The target is a WG repeat-containing protein: MRLIRPLLLTLLALPLTTLARADIDPAQARATLKQRATEPEWIDDCFVAGNPFRYCIYLDKDAGAFRVVDAQLREPYQVYLFDNGPDYPQDGRYRIRLDGKIGFADEETGAIVVAPVYDCAFPFKNGRARVGYGCKNESDGEHRWWSGGRWQSIDLQGNVVD

The starting binder is a nanobody, numbered sequentially along its chain: QVQLVESGGGLVQAGDSLRVSCAGSGFSSPRYSLGWFRQAPGKEREFVASIGYFGNPYYADSVRGRFTISRDNAESMMYLQMNSLKPEDTAVYYCAAIRSYSSRVSDPEEYDYWGQGTQVTVSS

Predicted complex (target, then binder):
Amino acid sequence: MRLIRPLLLTLLALPLTTLARADIDPAQARATLKQRATEPEWIDDCFVAGNPFRYCIYLDKDAGAFRVVDAQLREPYQVYLFDNGPDYPQDGRYRIRLDGKIGFADEETGAIVVAPVYDCAFPFKNGRARVGYGCKNESDGEHRWWSGGRWQSIDLQGNVVD
Amino acid sequence: QVQLVESGGGLVQAGDSLRVSCAGSGFSSPRYSLGWFRQAPGKEREFVASIGYFGNPYYADSVRGRFTISRDNAESMMYLQMNSLKPEDTAVYYCAAIRSYSSRVSDPEEYDYWGQGTQVTVSS
Repeated sequence: MRLIRPLLLTLLALPLTTLARADIDPAQARATLKQRATEPEWIDDCFVAGNPFRYCIYLDKDAGAFRVVDAQLREPYQVYLFDNGPDYPQDGRYRIRLDGKIGFADEETGAIVVAPVYDCAFPFKNGRARVGYGCKNESDGEHRWWSGGRWQSIDLQGNVVD
Repeated sequence: QVQLVESGGGLVQAGDSLRVSCAGSGFSSPRYSLGWFRQAPGKEREFVASIGYFGNPYYADSVRGRFTISRDNAESMMYLQMNSLKPEDTAVYYCAAIRSYSSRVSDPEEYDYWGQGTQVTVSS
């Protein structure tokens, strides 16, 4: 192996990582997402004034779901549907849905903070949320509630506290 | 631009059923919740029912179990099915729209768009 040469200048690996993160222009990302959104103005509402684009929520009408698009233009999860709209953040957390399970994301960054492993979840209140396994969502046509299952409380980082 | 027109009001006897309709333009967007309000002579306009884009309804206590609100987003229609009507249900019924996902808005002052109303009269 001659030249190990530099060839190796494996340096090239670093630039790819940098390019993937650093080269996304927020204005260009927003323009691209507006062309995909059913409600383009919804994309406009997700930008935090003065900050780079972090994530957006849009309605996928065909799926009947609110989806998140992150800063790398990936779509990692759906926002939990509450009261005909995307879940409200409480204590800096909003509920998410992925593969039929519920977790929580950070309001500021859109990053998953509590992995979507639960069947049921209440929103956070006073730094705690009740989450459940083996429970069901029930409805009488106007109200919805969780029934059955095993429940526990978690903190804002998803650690079990009861 | 949201425009709303009610229809289907009339005179009925107590115990009868009646359906009123609201035809609209511009409220098929998920951003609009729709509501029914009513106003009897000499009274303030009061909340009856509301519904979000995905069909989650909310009712005033006085009509819960008797009235059913529904929404057809494809046809830009909202309906109020009124069963077991009472003389106290006599009023002009208005449809209204608000730019909000939530169907839990019962204050008429929050609603931005209004129809002209349809009269419902329930005789004893």

All structures and effects on binding here are a model's predictions, not measurements.

## Variant 1: positions 31 and 57

Consider arginine 31 to lysine and proline 57 to tyrosine in the binder. Relative to the baseline, the best design so far, predicted affinity is sharply lowered. In CDR1, Arg31 packs against target Trp42 and forms a salt bridge with Asp45; in CDR2, Pro57 rests on target Glu142. Lysine keeps the charge and tyrosine adds bulk, but the variant has no reliable pose, so contacts cannot explain the loss.

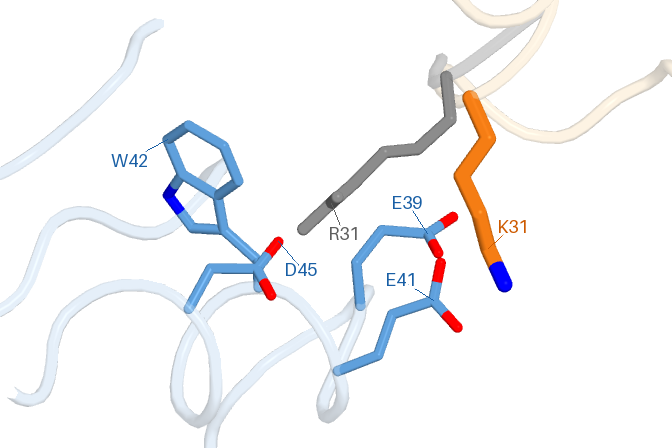
Arginine 31 to lysine, overlaid on the baseline pose near target Trp42 and Asp45, with the old side chain gray, the new orange and target residues blue. The close-ups each come from a single predicted structure, whose polar contacts are dashed; the text follows the consensus of the predictions, so the two can differ.

## Variant 2: positions 31, 101, 103 and 104

With arginine 31 to phenylalanine, tyrosine 101 to phenylalanine, serine 103 to lysine and arginine 104 to alanine, the modelled complex seems far more loosely bound. In the baseline's CDR3, Tyr101 lies against target Phe66, Asn84, Gly85 and Pro86, Ser103's backbone hydrogen-bonds to Asp83, and Arg104 only grazes the target. Phe31 cannot form a salt bridge, one possible cost among several.

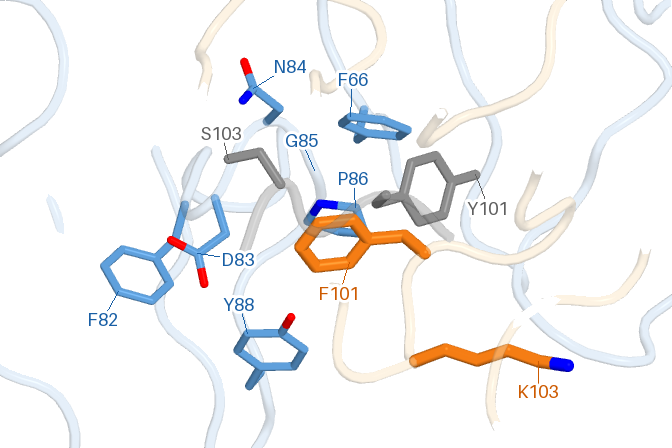
Tyrosine 101 to phenylalanine and serine 103 to lysine near target Phe66, Asp83 and Pro86.

## Variant 3: positions 56 and 112

The asparagine 56 to isoleucine, aspartate 112 to leucine variant shows greatly reduced predicted binding. Asn56 hydrogen-bonds to target Asn84 through its backbone, which isoleucine could also do, and Asp112 makes no lasting target contact. The cause is unclear.

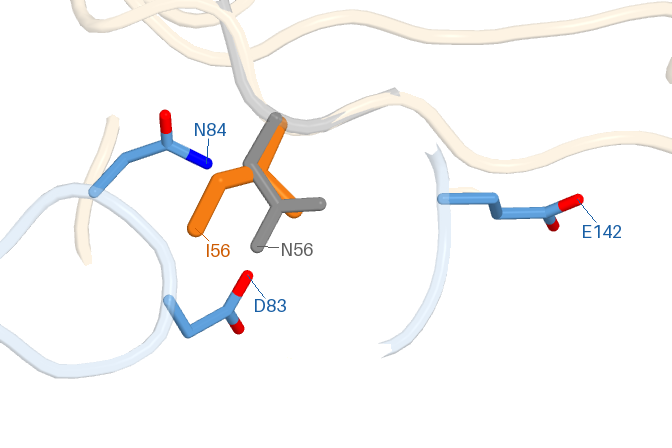
Asparagine 56 to isoleucine, overlaid on the baseline pose near target Asn84 and Glu142.

## Variant 4: positions 52 and 58

Consider glycine 52 to lysine and tyrosine 58 to histidine. Computed affinity falls steeply. These CDR2 residues only brush target Asn84 and Glu142, respectively. Glycine may allow a loop shape or close approach that a side chain hinders.

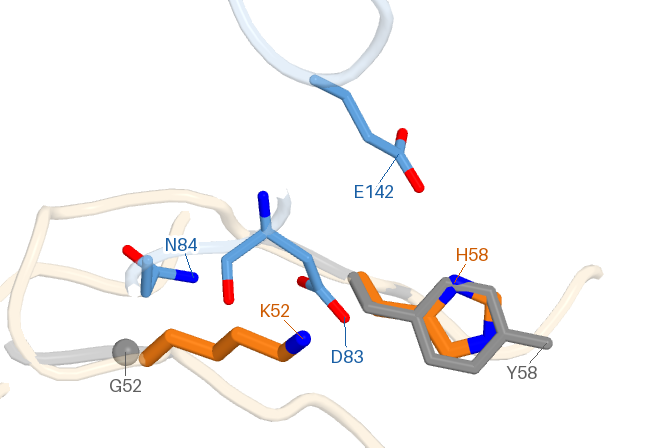
Glycine 52 to lysine and tyrosine 58 to histidine, overlaid on the baseline pose near target Asn84 and Glu142.

## Variant 5: positions 59 and 101

With tyrosine 59 to tryptophan and tyrosine 101 to tryptophan, the predicted complex seems much looser. Binder Tyr59 packs against target Glu142 and hydrogen-bonds to it through the backbone. Larger rings might fit poorly there or at Tyr101's patch, though no dependable pose confirms this.

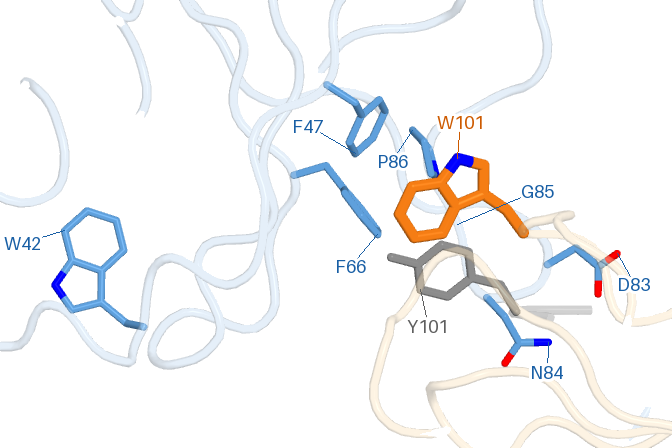
Tyrosine 101 to tryptophan near target Phe66, Gly85 and Pro86.

## Variant 6: positions 59 and 101

The tyrosine 59 to phenylalanine, tyrosine 101 to aspartate variant shows much weaker predicted binding. Phe59 keeps a ring for packing. Asp101, however, would put a short, charged group against target Phe66 and Pro86, plausibly the costlier replacement.

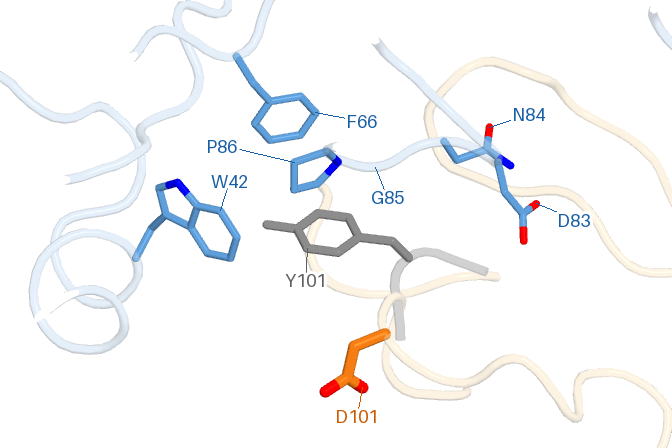
Tyrosine 101 to aspartate, overlaid on the baseline pose near target Phe66 and Pro86.

## Variant 7: positions 52, 56, 59 and 99

Consider glycine 52 to serine, asparagine 56 to leucine, tyrosine 59 to lysine and arginine 99 to histidine. Expected affinity is greatly lowered. Arg99 has no persistent target contact to lose. Giving up Gly52's flexibility or the ring against target Glu142 could matter, but the effects cannot be separated.

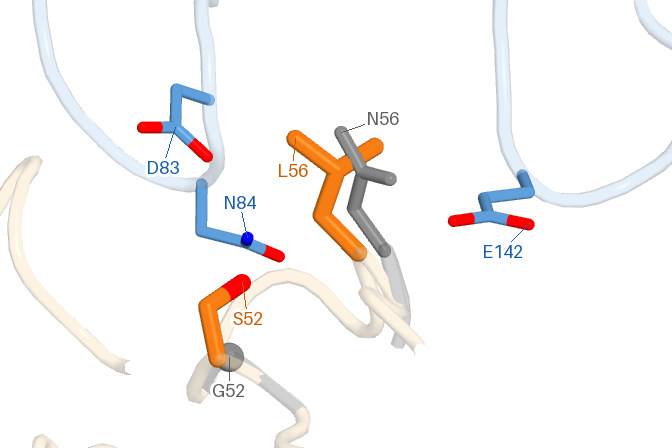
Asparagine 56 to leucine and glycine 52 to serine, overlaid on the baseline pose near target Asn84 and Glu142.

## Variant 8: positions 58 and 103

With tyrosine 58 to glutamine and serine 103 to glutamine, the modelled complex seems far less tightly bound. Tyr58 hardly meets the target, whereas Ser103 brings its backbone up to target Asp83. A longer side chain may obstruct that approach.

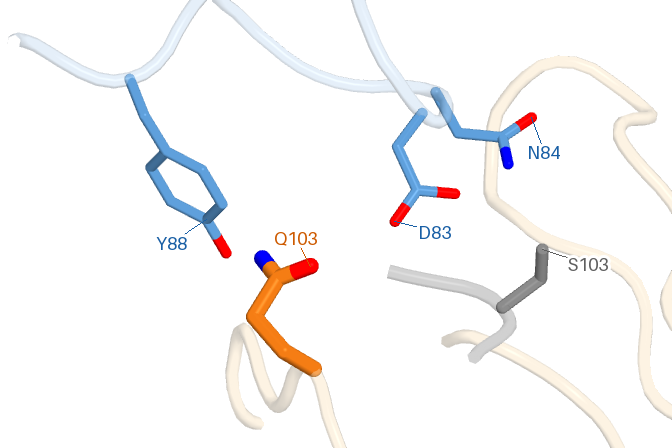
Serine 103 to glutamine, overlaid on the baseline pose near target Asp83 and Tyr88.

## Variant 9: positions 56 and 101

The asparagine 56 to alanine, tyrosine 101 to histidine variant shows a large drop in predicted binding. Alanine could keep the backbone bond to target Asn84. Histidine's smaller, more polar ring may cover target Phe66 and Pro86 less well, although the pose is too uncertain to tell.

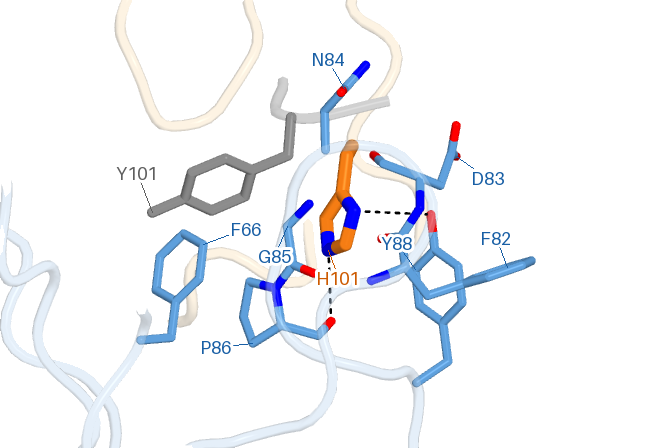
Tyrosine 101 to histidine near target Phe66, Gly85 and Pro86.

## Variant 10: positions 31, 56, 59 and 103

Consider arginine 31 to asparagine, asparagine 56 to arginine, tyrosine 59 to lysine and serine 103 to histidine. Predicted affinity is far lower. Positive charges near target Glu142 look attractive, but no credible pose results. Losing the salt bridge to target Asp45, removing the ring at 59 and enlarging Ser103 may each contribute.

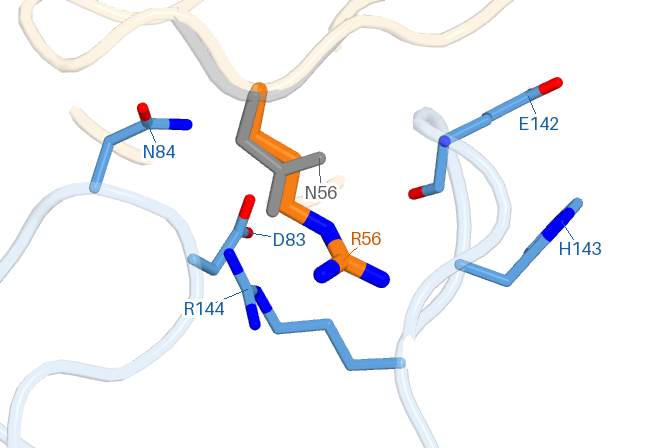
Asparagine 56 to arginine, overlaid on the baseline pose near target Asn84, Glu142 and Arg144.

## Variant 11: positions 52, 55, 101 and 103

With glycine 52 to aspartate, glycine 55 to asparagine, tyrosine 101 to glutamine and serine 103 to threonine, the computed complex seems much more loosely bound. Both glycines skim target Asn84, so side chains could crowd it. Gln101 also lacks a ring to lay against target Phe66.

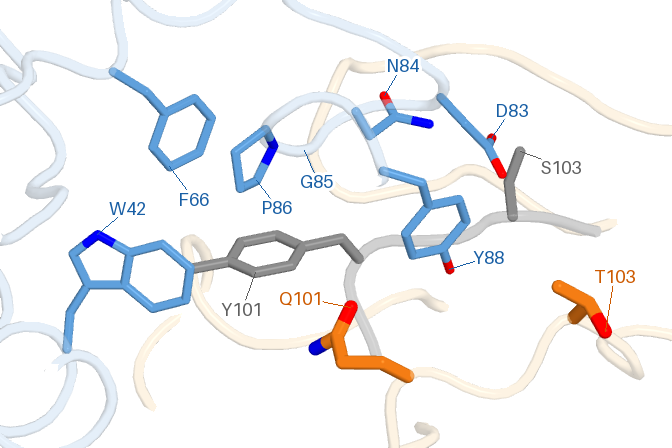
Tyrosine 101 to glutamine and serine 103 to threonine, overlaid on the baseline pose near target Phe66 and Asp83.

## Variant 12: positions 53, 99, 101 and 104

The variant with tyrosine 53 to aspartate, arginine 99 to tyrosine, tyrosine 101 to serine and arginine 104 to valine shows severely reduced predicted binding. Tyr53 only grazes target Lys61 and Asn84, and neither arginine makes firm target contact. Serine's inability to cover Tyr101's patch is a plausible cause.

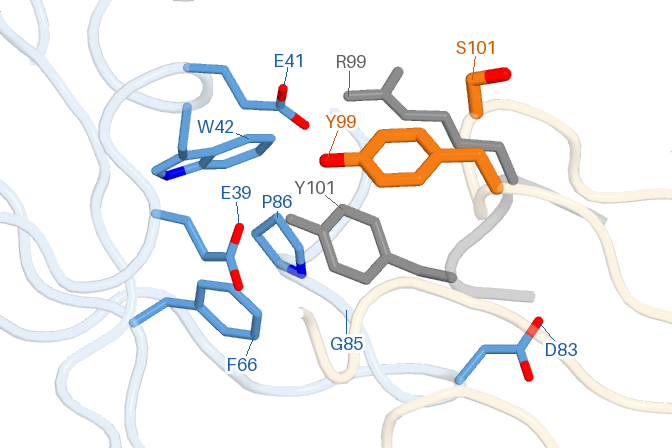
Tyrosine 101 to serine and arginine 99 to tyrosine, overlaid on the baseline pose near target Trp42, Phe66 and Pro86.

## Variant 13: positions 53, 54, 56 and 57

Consider tyrosine 53 to phenylalanine, phenylalanine 54 to threonine, asparagine 56 to isoleucine and proline 57 to lysine. Modelled affinity drops sharply. Phe54 nestles against target Leu59, Gly64, Phe66, Leu81 and Asn84, and its backbone hydrogen-bonds to Asn84. Threonine may be too small and polar for this largely hydrophobic surface, though its effect is not isolated.

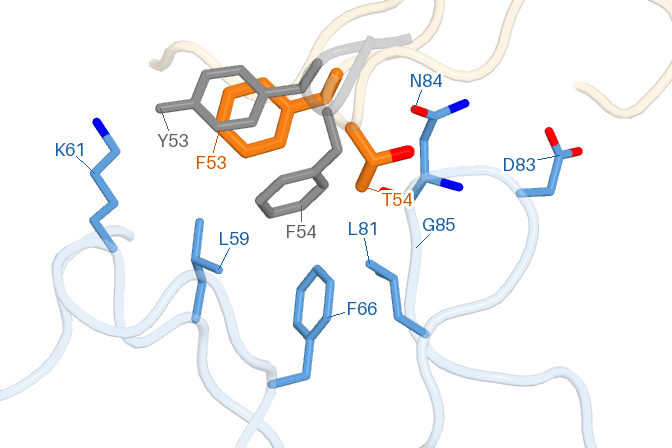
Phenylalanine 54 to threonine and tyrosine 53 to phenylalanine, overlaid on the baseline pose near target Leu59, Phe66 and Leu81.

## Variant 14: positions 31, 56, 57 and 58

With arginine 31 to lysine, asparagine 56 to leucine, proline 57 to tyrosine and tyrosine 58 to asparagine, the predicted complex seems more tightly bound. All four are carried forward as the new baseline.

Tyr57 packs against target Gly141 and Glu142 and hydrogen-bonds to the backbone of Asp140. It also forms a backbone-to-backbone bond with Gly141; unlike proline, it has an amide hydrogen to offer. Leu56 keeps the backbone bond to target Asn84 and adds packing on Glu142, while binder Tyr59 loses its packing there. Lys31 retains the salt bridge to target Asp45 but leaves Trp42, and Asn58 remains peripheral.

A better grip on this target loop plausibly explains the gain. Yet Lys31 and Tyr57 fare badly in variant 1, as does Leu56 in variant 7, so the combination appears to matter.

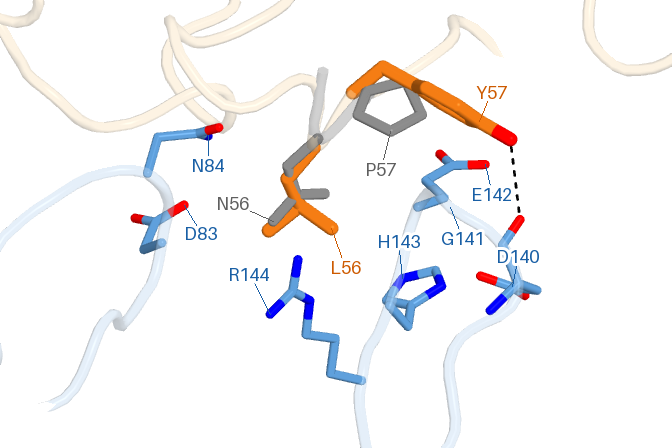
Asparagine 56 to leucine and proline 57 to tyrosine near target Asn84, Asp140, Gly141 and Glu142.

## Variant 15: positions 54 and 59

The phenylalanine 54 to leucine, tyrosine 59 to phenylalanine variant shows improved predicted binding, and both replacements join the baseline. Leu54 gives up target Leu59 and Gly64 but keeps its packing on Phe66, Leu81 and Asn84 and its backbone bond. Phe59 retains the backbone bond to target Glu142 and restores packing there. Elsewhere, Leu56 reaches target Gly141 and Ser103 gains a hydrogen bond to Asp83. The loops may be settling more snugly, but neither replacement can be credited alone.

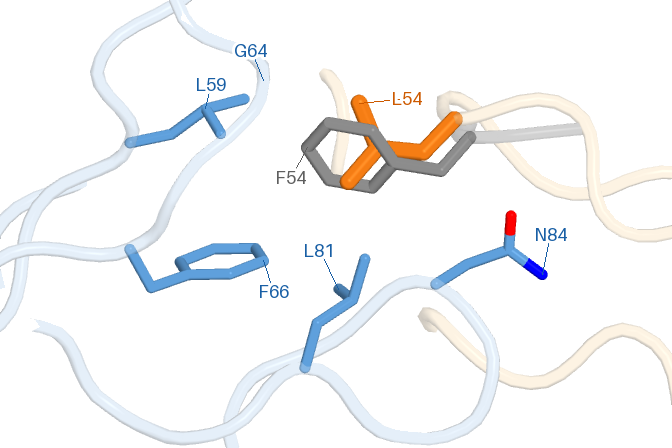
Phenylalanine 54 to leucine near target Leu59, Phe66 and Leu81.

## Variant 16: positions 57, 101, 102 and 103

Consider tyrosine 57 to aspartate, tyrosine 101 to glutamate, serine 102 to proline and serine 103 to asparagine. Predicted affinity is greatly lowered, with no trustworthy pose. Two packing rings give way to acids that target Asp83, Asp140 and Glu142 may repel. Proline also lacks the hydroxyl with which Ser102 hydrogen-bonds to target Asp83.

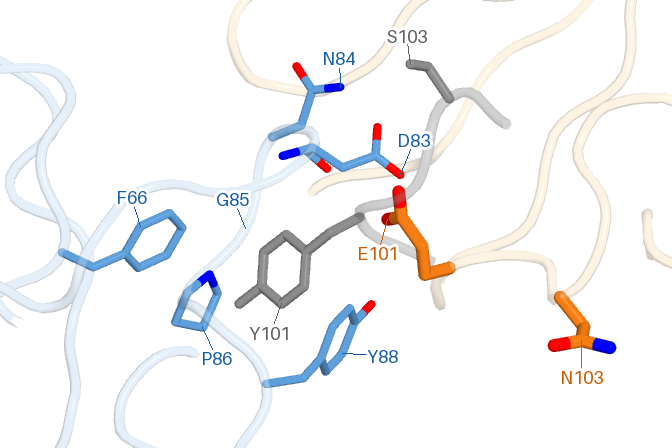
Tyrosine 101 to glutamate and serine 103 to asparagine, overlaid on the baseline pose near target Phe66 and Asp83.

## What the target wants

Variant 15 is the best overall, predicted to bind far better than the starting design, with moderate confidence in its interface: QVQLVESGGGLVQAGDSLRVSCAGSGFSSPKYSLGWFRQAPGKEREFVASIGYLGLYNFADSVRGRFTISRDNAESMMYLQMNSLKPEDTAVYYCAAIRSYSSRVSDPEEYDYWGQGTQVTVSS

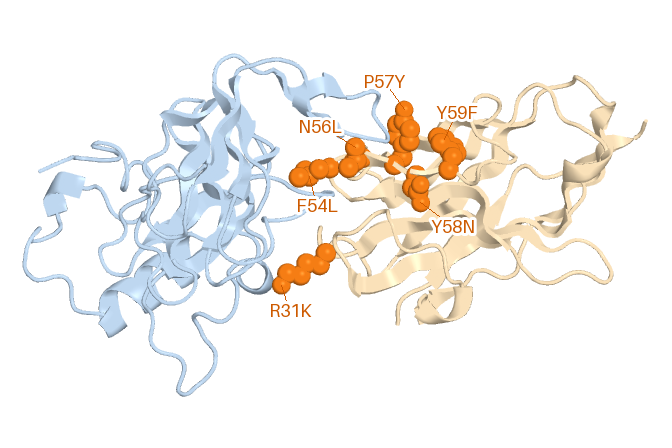
The final complex, with the target pale blue, the binder pale orange and side chains that differ from the start as orange spheres.

The predictions favor a CDR2 that spans two target loops. The backbone of binder residues 54 to 56 hydrogen-bonds to target Asn84, with a sizeable hydrophobic side chain at 54 against Phe66 and Leu81. Leu56, Tyr57 and Phe59 together pack around target Glu142, which also forms a salt bridge with the binder's framework Arg64. Binder Pro30 and Tyr53 cover target Leu59.

In CDR3, they favor tyrosine at 101 over target Phe66 and Pro86, with small hydroxyl-bearing serines at 102 and 103 and a positive Arg104 engaging target Asp83.

They discourage replacing Tyr101, enlarging Gly52 or Ser103, and trading the packing side chains at 54, 57 and 59 for small polar or charged ones. These cautions are inferences, since every variant combines several replacements.